Changes to a minibinder against a Luteimonas TfoX/Sxy family protein

Target sequence: MRTNDNEFLRFVFEQLSALPDLSAADFFGGTGIKAGTAMFAMIMDGTLYFATDEASRQEYVAFGSRRFSYRTKSRLVETKFFEVPAEVLDDRERLAEFAKCAIAVVQATSHARTRGRRKQEG

Starting binder sequence: QSPRDREVRSLGRDFMNDVSKKFPKLPGVISIAKTAMTGLVNLVVAGDVNAEEKGKALEKELDRKLSSKLSKADLQDVVKEFKAYHINMLLL

Here is the predicted structure of the unmutated complex.
């Protein structure tokens, strides 16, 4: 359903039009969505997922969203990515809020690992 | 170290345990796989912004180096599993 994924990707980008600097690229047969260089979302098998941290995840769970999990031979690995609720996807303002939170999650992790610490020591 | 980094390293050990169990008498295969997986774990733990691209390069090198050492079916299985661990590490 590659054609369906392309149509869905366009819809997602339209819903996120207020957010700057978004791009899409292939991600292991699905689509990764980045803000700048950080991938905060993905479309896998027709479903949109956003990155979460421990705090933001609770709202996804309250909606009943499923965690994206990917199997290895050893086990099913649970990731930080959760399905965006249909109610949120259909509400541009709420989707933008969820997306901004997901972007903050992945940017904070990236910056903390590479160089963000020196600014805070006083 | 962070819980995420511990889980990434645990996934790396799972892969190496699988390879070692399947090819116990092929130390060359085990060594090549360990080098690739150690590189992948290091990229992801370091938070390298190019971990996706560099991990794909490690996958291609693994495929190339093992192509003369394993049957086609075994090679495909090892490379498929390396990719599965790579995907999961990027999504942790």
């Amino acid at each position: 359903m590659r054609t369906n994924d392309n149509e869905f990707l366009r819809f997602v980008f339209e819903q996120l039009s207020a957010l700057p600097d978004l791009s899409a690229a292939d991600f292991f047969g699905g689509t990764g969505i980045k803000a700048g260089t950080a991938m905060f979302a993905m479309i896998m098998d027709g479903t949109l997922y956003f990155a979460t941290d421990e705090a933001s995840r609770q709202e996804y769970v309250a909606f009943g969203s499923r965690r994206f999990s990917y199997r290895t031979k050893s086990r099913l690995v649970e990731t930080k990515f959760f399905e965006v609720p249909a109610e949120v996807l259909d509400d541009r303002e709420r989707l933008a809020e969820f997306a901004k939170c997901a972007i903050a999650v992945v940017q904070a992790t990236s910056h903390a690992r590479t160089r963000g610490r020196r600014k805070q020591e006083g | 170290q962070s819980p995420r980094d511990r889980e990434v390293r645990s996934l790396g050990r799972d892969f190496m345990n699988d390879v070692s169990k399947k090819f116990p008498k092929l130390p060359g295969v085990i060594s090549i796989a360990k080098t690739a997986m150690t590189g992948l774990v290091n990229l992801v733990v370091a938070g390298d912004v190019n971990a996706e691209e560099k991990g794909k390069a490690l996958e291609k090198e693994l495929d190339r180096k093992l192509s003369s050492k394993l049957s086609k079916a075994d090679l495909q299985d090892v490379v498929k599993e390396f990719k599965a661990y790579h995907i999961n590490m990027l999504l942790l």

All structures and outcomes were computed rather than measured, with each effect inferred by comparing predicted interfaces.

1. When Lys56 to Arg and Leu92 to Phe were applied to the starting binder, the first parent, predicted binding fell sharply. In binder helix 3, Arg56 lay against target Phe28 as the lysine had. At the binder's C-terminus, Leu92 had only grazed target residues Val77 to Lys80, whereas Phe92 made a backbone hydrogen bond to Lys80. These contacts did not explain the loss, and both changes were dropped.

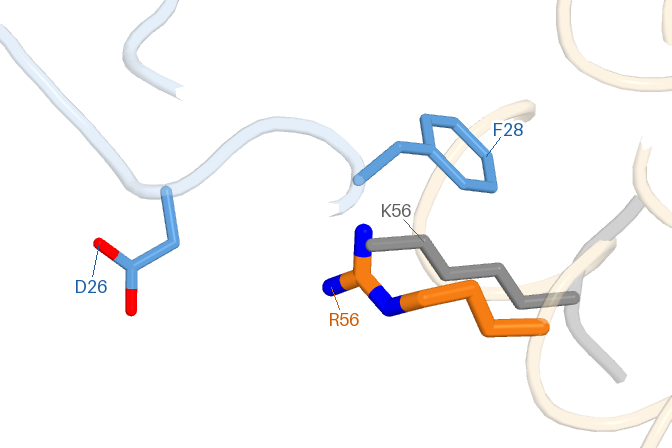
Lys56 to Arg beside target Asp26 and Phe28, with the old side chain in gray, the new one in orange and target residues in blue. Here and below, any dashes link polar atoms that lie close in one sampled model; the discussion ignores those that don't recur across predictions.

2. Versus the parent, the candidate with Leu11 to Gln, Leu90 to Trp and Leu91 to Phe was predicted to bind far worse. In helix 4, Leu91 had nestled among target Phe27, Met42, Phe68, Thr79 and Phe81, sharing a backbone hydrogen bond with Lys80. Phe91 kept those neighbors and added target Tyr70, but lost the bond. Trp90 retained target Phe27 while trading Phe28 for Met39, and Gln11 in helix 1 exchanged nonpolar contact with target Val77 for a hydrogen bond to Tyr70. The larger rings may have fitted poorly, and none of the changes was kept.

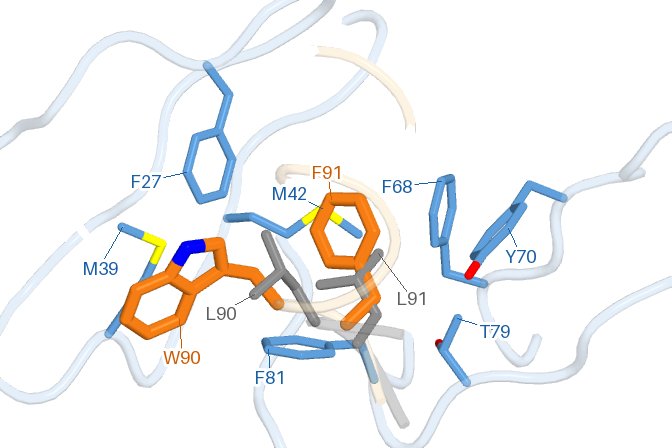
Leu91 to Phe and Leu90 to Trp among target Phe27, Met39, Met42, Phe68, Tyr70, Thr79 and Phe81.

3. The pair Arg4 to Glu and Ala84 to Leu roughly matched the parent in predicted binding. Glu4 removed a positive charge near target Arg113 but made little contact with it, and binder Val45 lost its backbone hydrogen bond to that arginine. Leu84 in helix 4 rested on target Tyr70, as alanine had. Any relief of repulsion may have been offset by the lost bond, and the parent was retained.

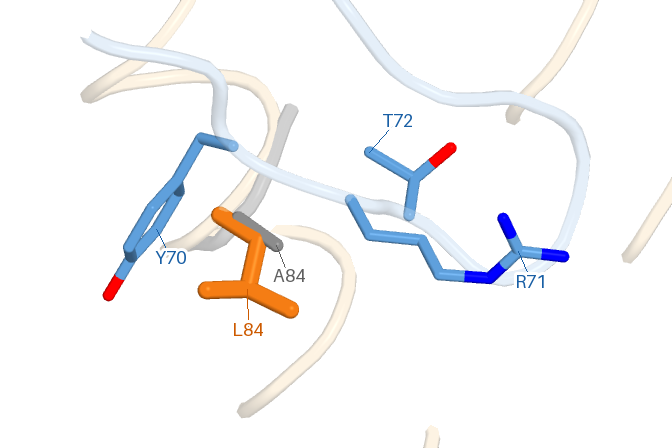
Ala84 to Leu beside target Tyr70, Arg71 and Thr72.

4. The outcome of Val49 to Asp and Asn88 to Ala was a large predicted gain in binding. Loop residue Val49 had made no stable target contact, and Asp49 only brushed target Thr37 and Ser110. In helix 4, Asn88 had touched target Tyr70 and Val77 and hydrogen-bonded to the Tyr70 backbone. Ala88 kept only Val77, against which binder Leu92 now also settled. A small side chain may have let the helix end seat better, although neither change was tested alone. This candidate became the parent.

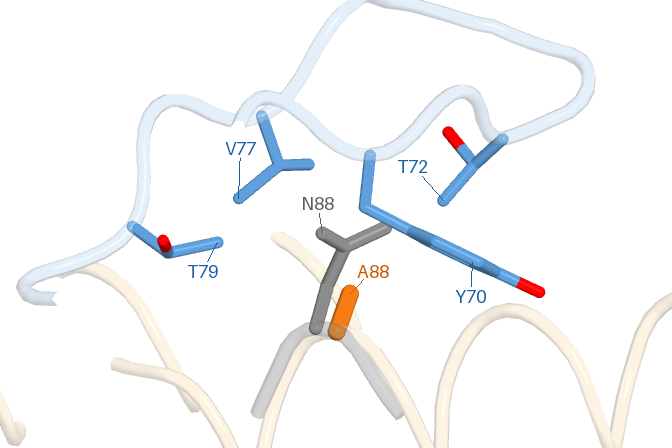
Asn88 to Ala near target Tyr70, Thr72, Val77 and Thr79.

5. With Asp18 to Glu, Ala84 to Val and Tyr85 to Phe applied, predicted binding dropped steeply. Phe85 stayed against target Thr72 but lacked the hydroxyl for the hydrogen bond Tyr85 had made to Ser74, which bonded to binder Asp14 instead. Val84 made fuller contact with target Tyr70 and Thr72 than alanine had, while position 18 in helix 1 remained peripheral. These modest shifts did not clearly account for so large a loss, and the candidate was discarded.

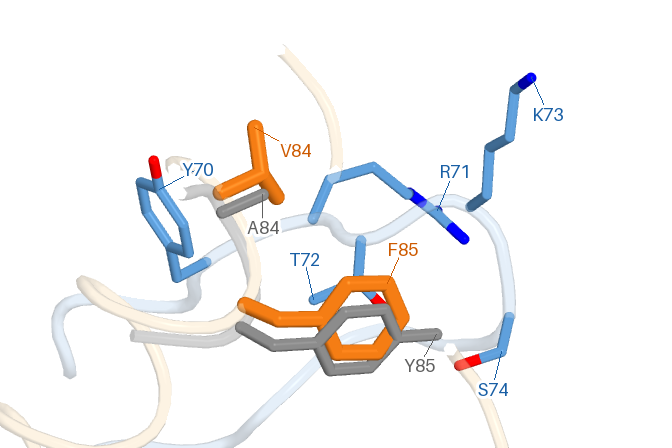
Tyr85 to Phe and Ala84 to Val along target Tyr70, Arg71, Thr72, Lys73 and Ser74.

6. Compared with the parent, Ser2 to Tyr with Leu91 to Asp was expected to bind much more weakly. The complex could not be modelled reliably, so the new contacts were unknown. Ser2 had only skimmed target Arg113, whereas Leu91 had filled a largely hydrophobic pocket. The cost of burying a carboxylate there was the likelier cause, and neither change was kept.

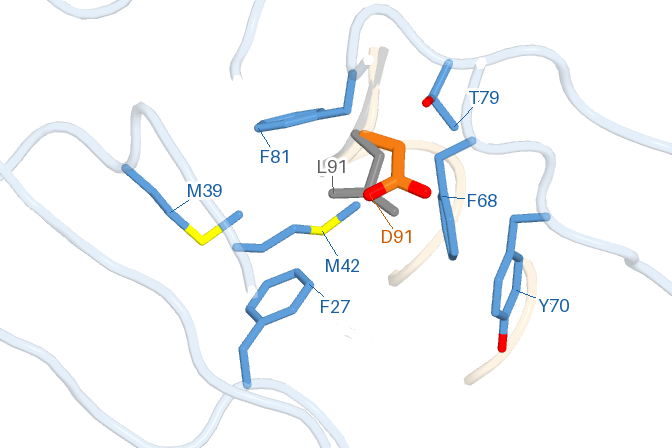
Leu91 to Asp, laid onto the parent's pose, among target Phe27, Met39, Met42, Phe68, Tyr70, Thr79 and Phe81.

7. The set Glu7 to Asp, Val45 to Tyr and Leu92 to Thr fell far short of the parent in predicted binding. The shorter Asp7 in helix 1 no longer formed a salt bridge with target Arg75. Tyr45 in helix 2 lost the backbone hydrogen bond to target Arg113, and binder Asp5 lost its salt bridge to the same residue. Thr92 also gave up close contact with target Val77. Weakening several sites at once plausibly explained the result, and the parent stood.

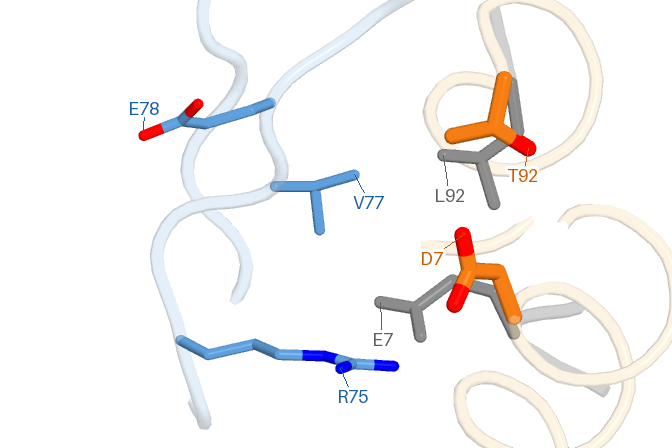
Leu92 to Thr and Glu7 to Asp near target Arg75, Val77 and Glu78.

8. The result of Ala46 to Leu, Lys83 to Tyr and Leu91 to Tyr was a large predicted loss of binding. No dependable binding arrangement emerged. In the parent, Ala46 had lain at the fringe of target Arg113, Lys83 against target Phe28, and Leu91 in its pocket. A bulky ring with a polar hydroxyl may have suited that pocket badly, but the three effects could not be separated. All were dropped.

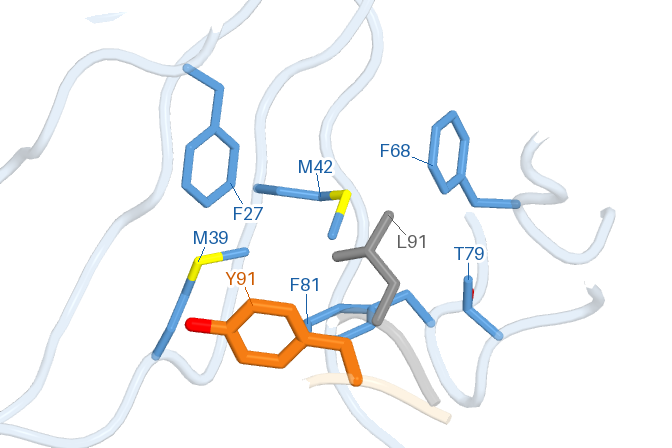
Leu91 to Tyr among target Phe27, Met39, Met42, Phe68, Thr79 and Phe81.

9. When Glu52 to Asp, Lys56 to Phe and Leu90 to Met were introduced, predicted binding went down. Glu52 in helix 3 had lain across target Phe27 and Phe28, but the shorter Asp52 left both and only grazed target Lys34. Met90 kept Phe27 and lost Phe28, while Phe56 preserved the lysine's contact with Phe28. Thinner coverage of these two target rings probably contributed, and the parent was unchanged.

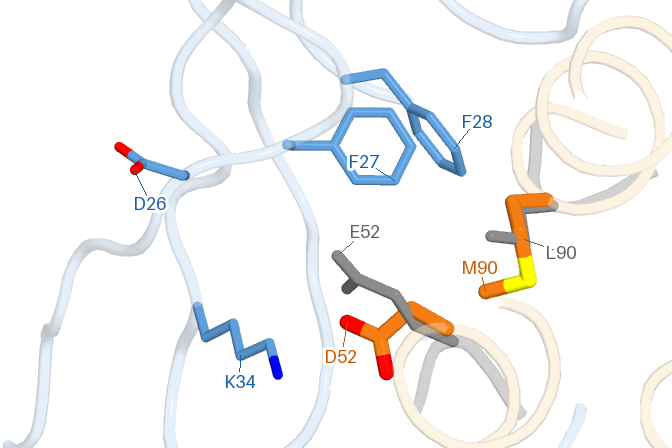
Glu52 to Asp and Leu90 to Met around target Asp26, Phe27, Phe28 and Lys34.

10. Relative to the parent, Asp49 to Ser, Ala84 to Val and Leu91 to Gln together bound worse in the prediction. Gln91 kept the backbone bond to target Lys80 and hydrogen-bonded to Tyr70, but lost Phe68. Ser49 had no lasting target contact, and Val84 stayed marginal. Binder Tyr85 and Leu92 lost their holds on target Ser74 and Val77, respectively. The new hydrogen bond may not have repaid placing an amide in a hydrophobic site, and the candidate was set aside.

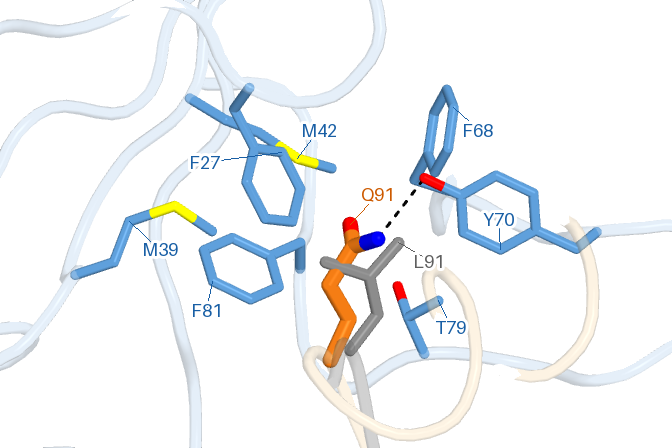
Leu91 to Gln among target Phe27, Met39, Met42, Phe68, Tyr70, Thr79 and Phe81.

11. The pair Val45 to Gln and Leu91 to Val greatly underperformed the parent in predicted binding. Val91 still touched target Phe27, Thr79 and Phe81, but lost Met42, Phe68 and the backbone bond to Lys80. Binder Leu92 bonded to Lys80 instead and left target Val77, while Gln45 lost the bond to target Arg113. Valine appeared too short to fill the pocket, and neither change was carried forward.

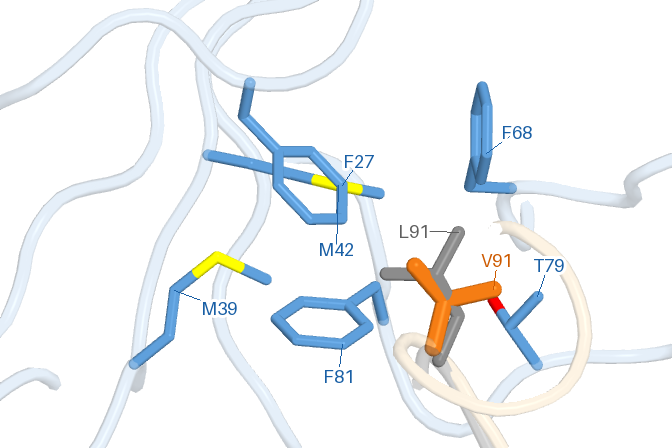
Leu91 to Val among target Phe27, Met39, Met42, Phe68, Thr79 and Phe81.

12. The outcome of Asp14 to Glu, Ala88 to Ile and Leu90 to Val was a predicted loss of binding. Glu14 preserved the contact with target Ser74 and the salt bridge to Arg75. Ile88 added target Tyr70 to its Val77 contact, while Val90 lost target Phe28. In helix 1, Asp5 lost its salt bridge to target Arg113, and Glu7 and Ser10 their bonds to Arg75. Added bulk at position 88 may have shifted the binder, and the parent was kept.

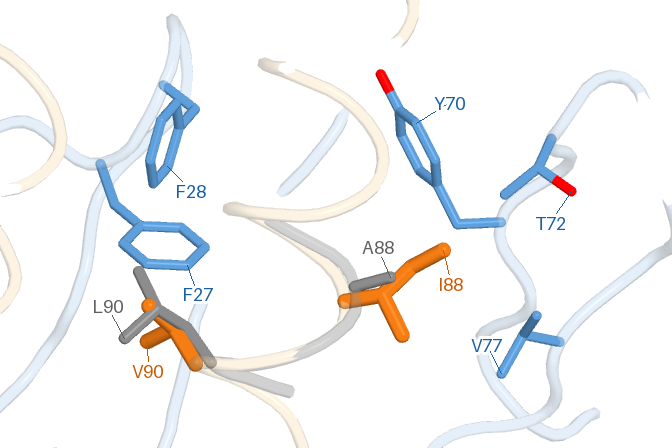
Ala88 to Ile and Leu90 to Val near target Phe27, Phe28, Tyr70, Thr72 and Val77.

13. With Glu52 to Gln, Leu58 to Ile and His86 to Leu applied, predicted binding went up. Gln52 still covered target Phe27 and Phe28 and added a hydrogen bond to the backbone of target Asp26. Leu86 in helix 4 replaced histidine against Phe28, and position 58 remained away from the target. A neutral amide beside an acidic residue and a more hydrophobic partner for Phe28 could each have helped, even though binder Asp77 lost its salt bridge to target Lys73. All three changes passed into the new parent.

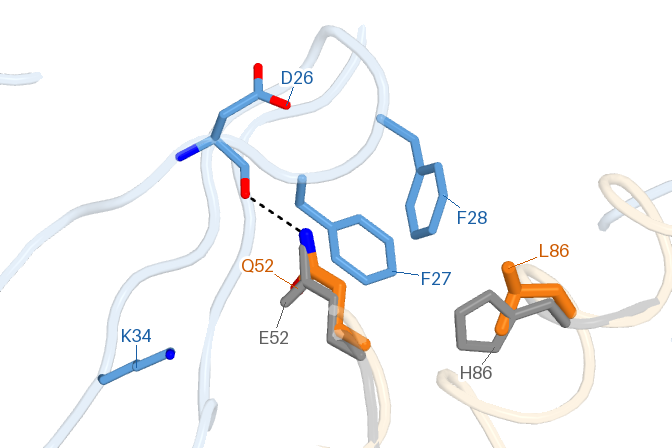
Glu52 to Gln and His86 to Leu around target Asp26, Phe27, Phe28 and Lys34.

14. Versus the parent, Ala46 to Ser with Glu59 to Met was predicted to bind about equally well. Ala46 had lightly touched target Arg113 and Arg117, and Ser46 brushed only Arg113. Position 59 in helix 3 made no stable target contact in either form. Binder Asp49 gained a hydrogen bond to target Thr37, but both changes seemed too peripheral to matter, and they were not adopted.

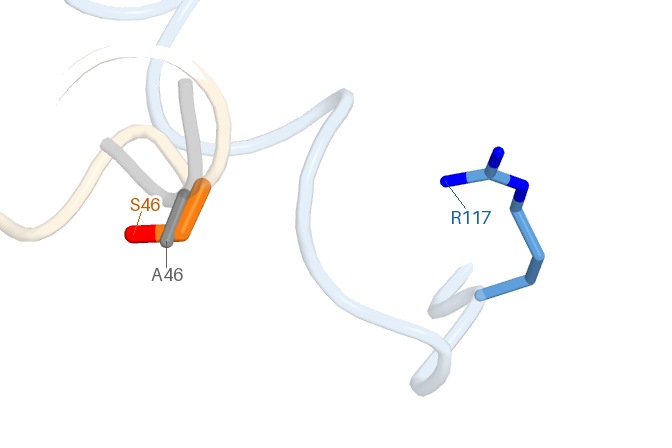
Ala46 to Ser near target Arg117.

15. The pair Ala46 to Arg and Leu91 to Val underperformed the parent in predicted binding. Arg46 made only slight contact with target Arg113. This time Val91 retained target Met42 and the backbone bond to Lys80, but again failed to reach Phe68. An underfilled pocket was a plausible cause, as was added positive charge near the target's arginines. The parent was retained.

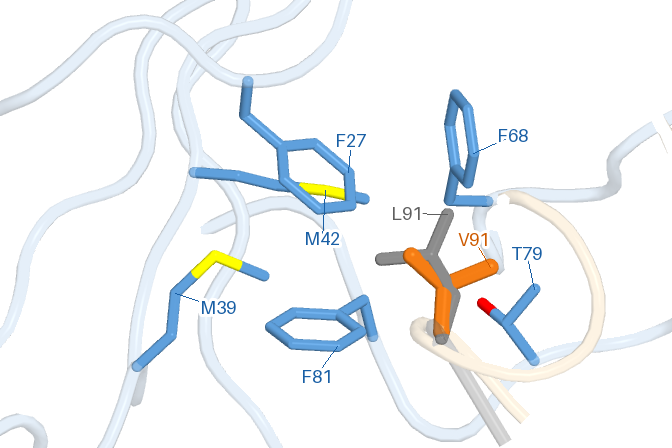
Leu91 to Val beside target Phe27, Met39, Met42, Phe68, Thr79 and Phe81.

16. The result of Glu81 to Leu, Tyr85 to His and Leu86 to Met, all in helix 4, was no real change in predicted binding. Leu81 stayed against target Lys73 without the glutamate's hydrogen bond to its backbone. His85 lost the bond to target Ser74 and most contact with Thr72, while Met86 still met Phe28. Binder Ala88 gained contact with target Tyr70. The two hydrogen bonds thus appeared dispensable in this setting, but the parent stayed in place.

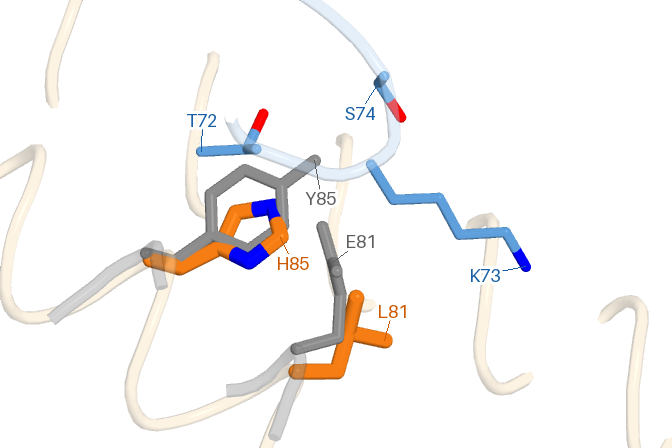
Glu81 to Leu and Tyr85 to His along target Thr72, Lys73 and Ser74.

Candidate 13 was the best overall and was predicted to bind far better than the starting binder, with a confidently modelled interface. It carried Val49 to Asp, Glu52 to Gln, Leu58 to Ile, His86 to Leu and Asn88 to Ala.

Final binder sequence: QSPRDREVRSLGRDFMNDVSKKFPKLPGVISIAKTAMTGLVNLVVAGDDNAQEKGKAIEKELDRKLSSKLSKADLQDVVKEFKAYLIAMLLL

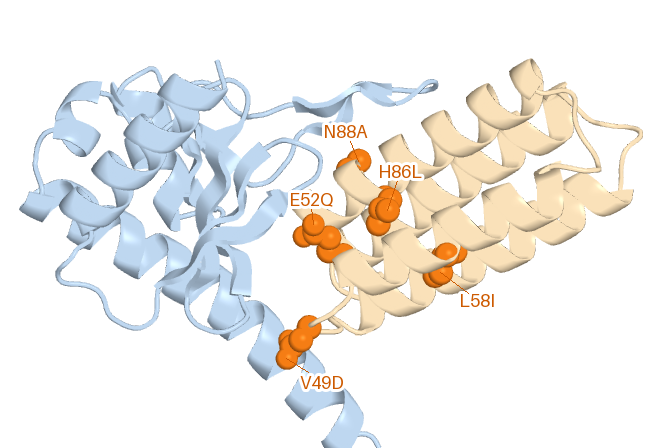
The whole final complex, with the target in pale blue, the binder in pale orange and side chains that differ from the start as orange spheres.

Because changes always came in groups, preferences at single positions remained inferences. The predictions most consistently favored leucine at binder position 91, filling the pocket of target Phe27, Met42, Phe68, Thr79 and Phe81 and sharing a backbone bond with Lys80. Every candidate with a shorter, aromatic, polar or charged residue there fared worse. They also favored covering target Phe27 and Phe28 with binder Leu90 and a long, neutral Gln52, supported at Phe28 by Lys56, Lys83, Ile87 and a hydrophobic residue at position 86. Each replacement of Leu90 lost Phe28 and accompanied weaker predicted binding.

Against target Val77, the favored arrangement was a small Ala88, introduced together with Asp49, alongside Leu11 and Leu92. At the polar edge, it paired binder Asp5 with target Arg113, and Ser10 and Asp14 with target Arg75. Binder positions 4, 59, 81 and 85 tolerated change in some combinations. Overall, the predictions favored keeping these leucines and acidic partners, and avoiding bulk at position 88, shorter side chains at 52 and 90, and any replacement of Leu91.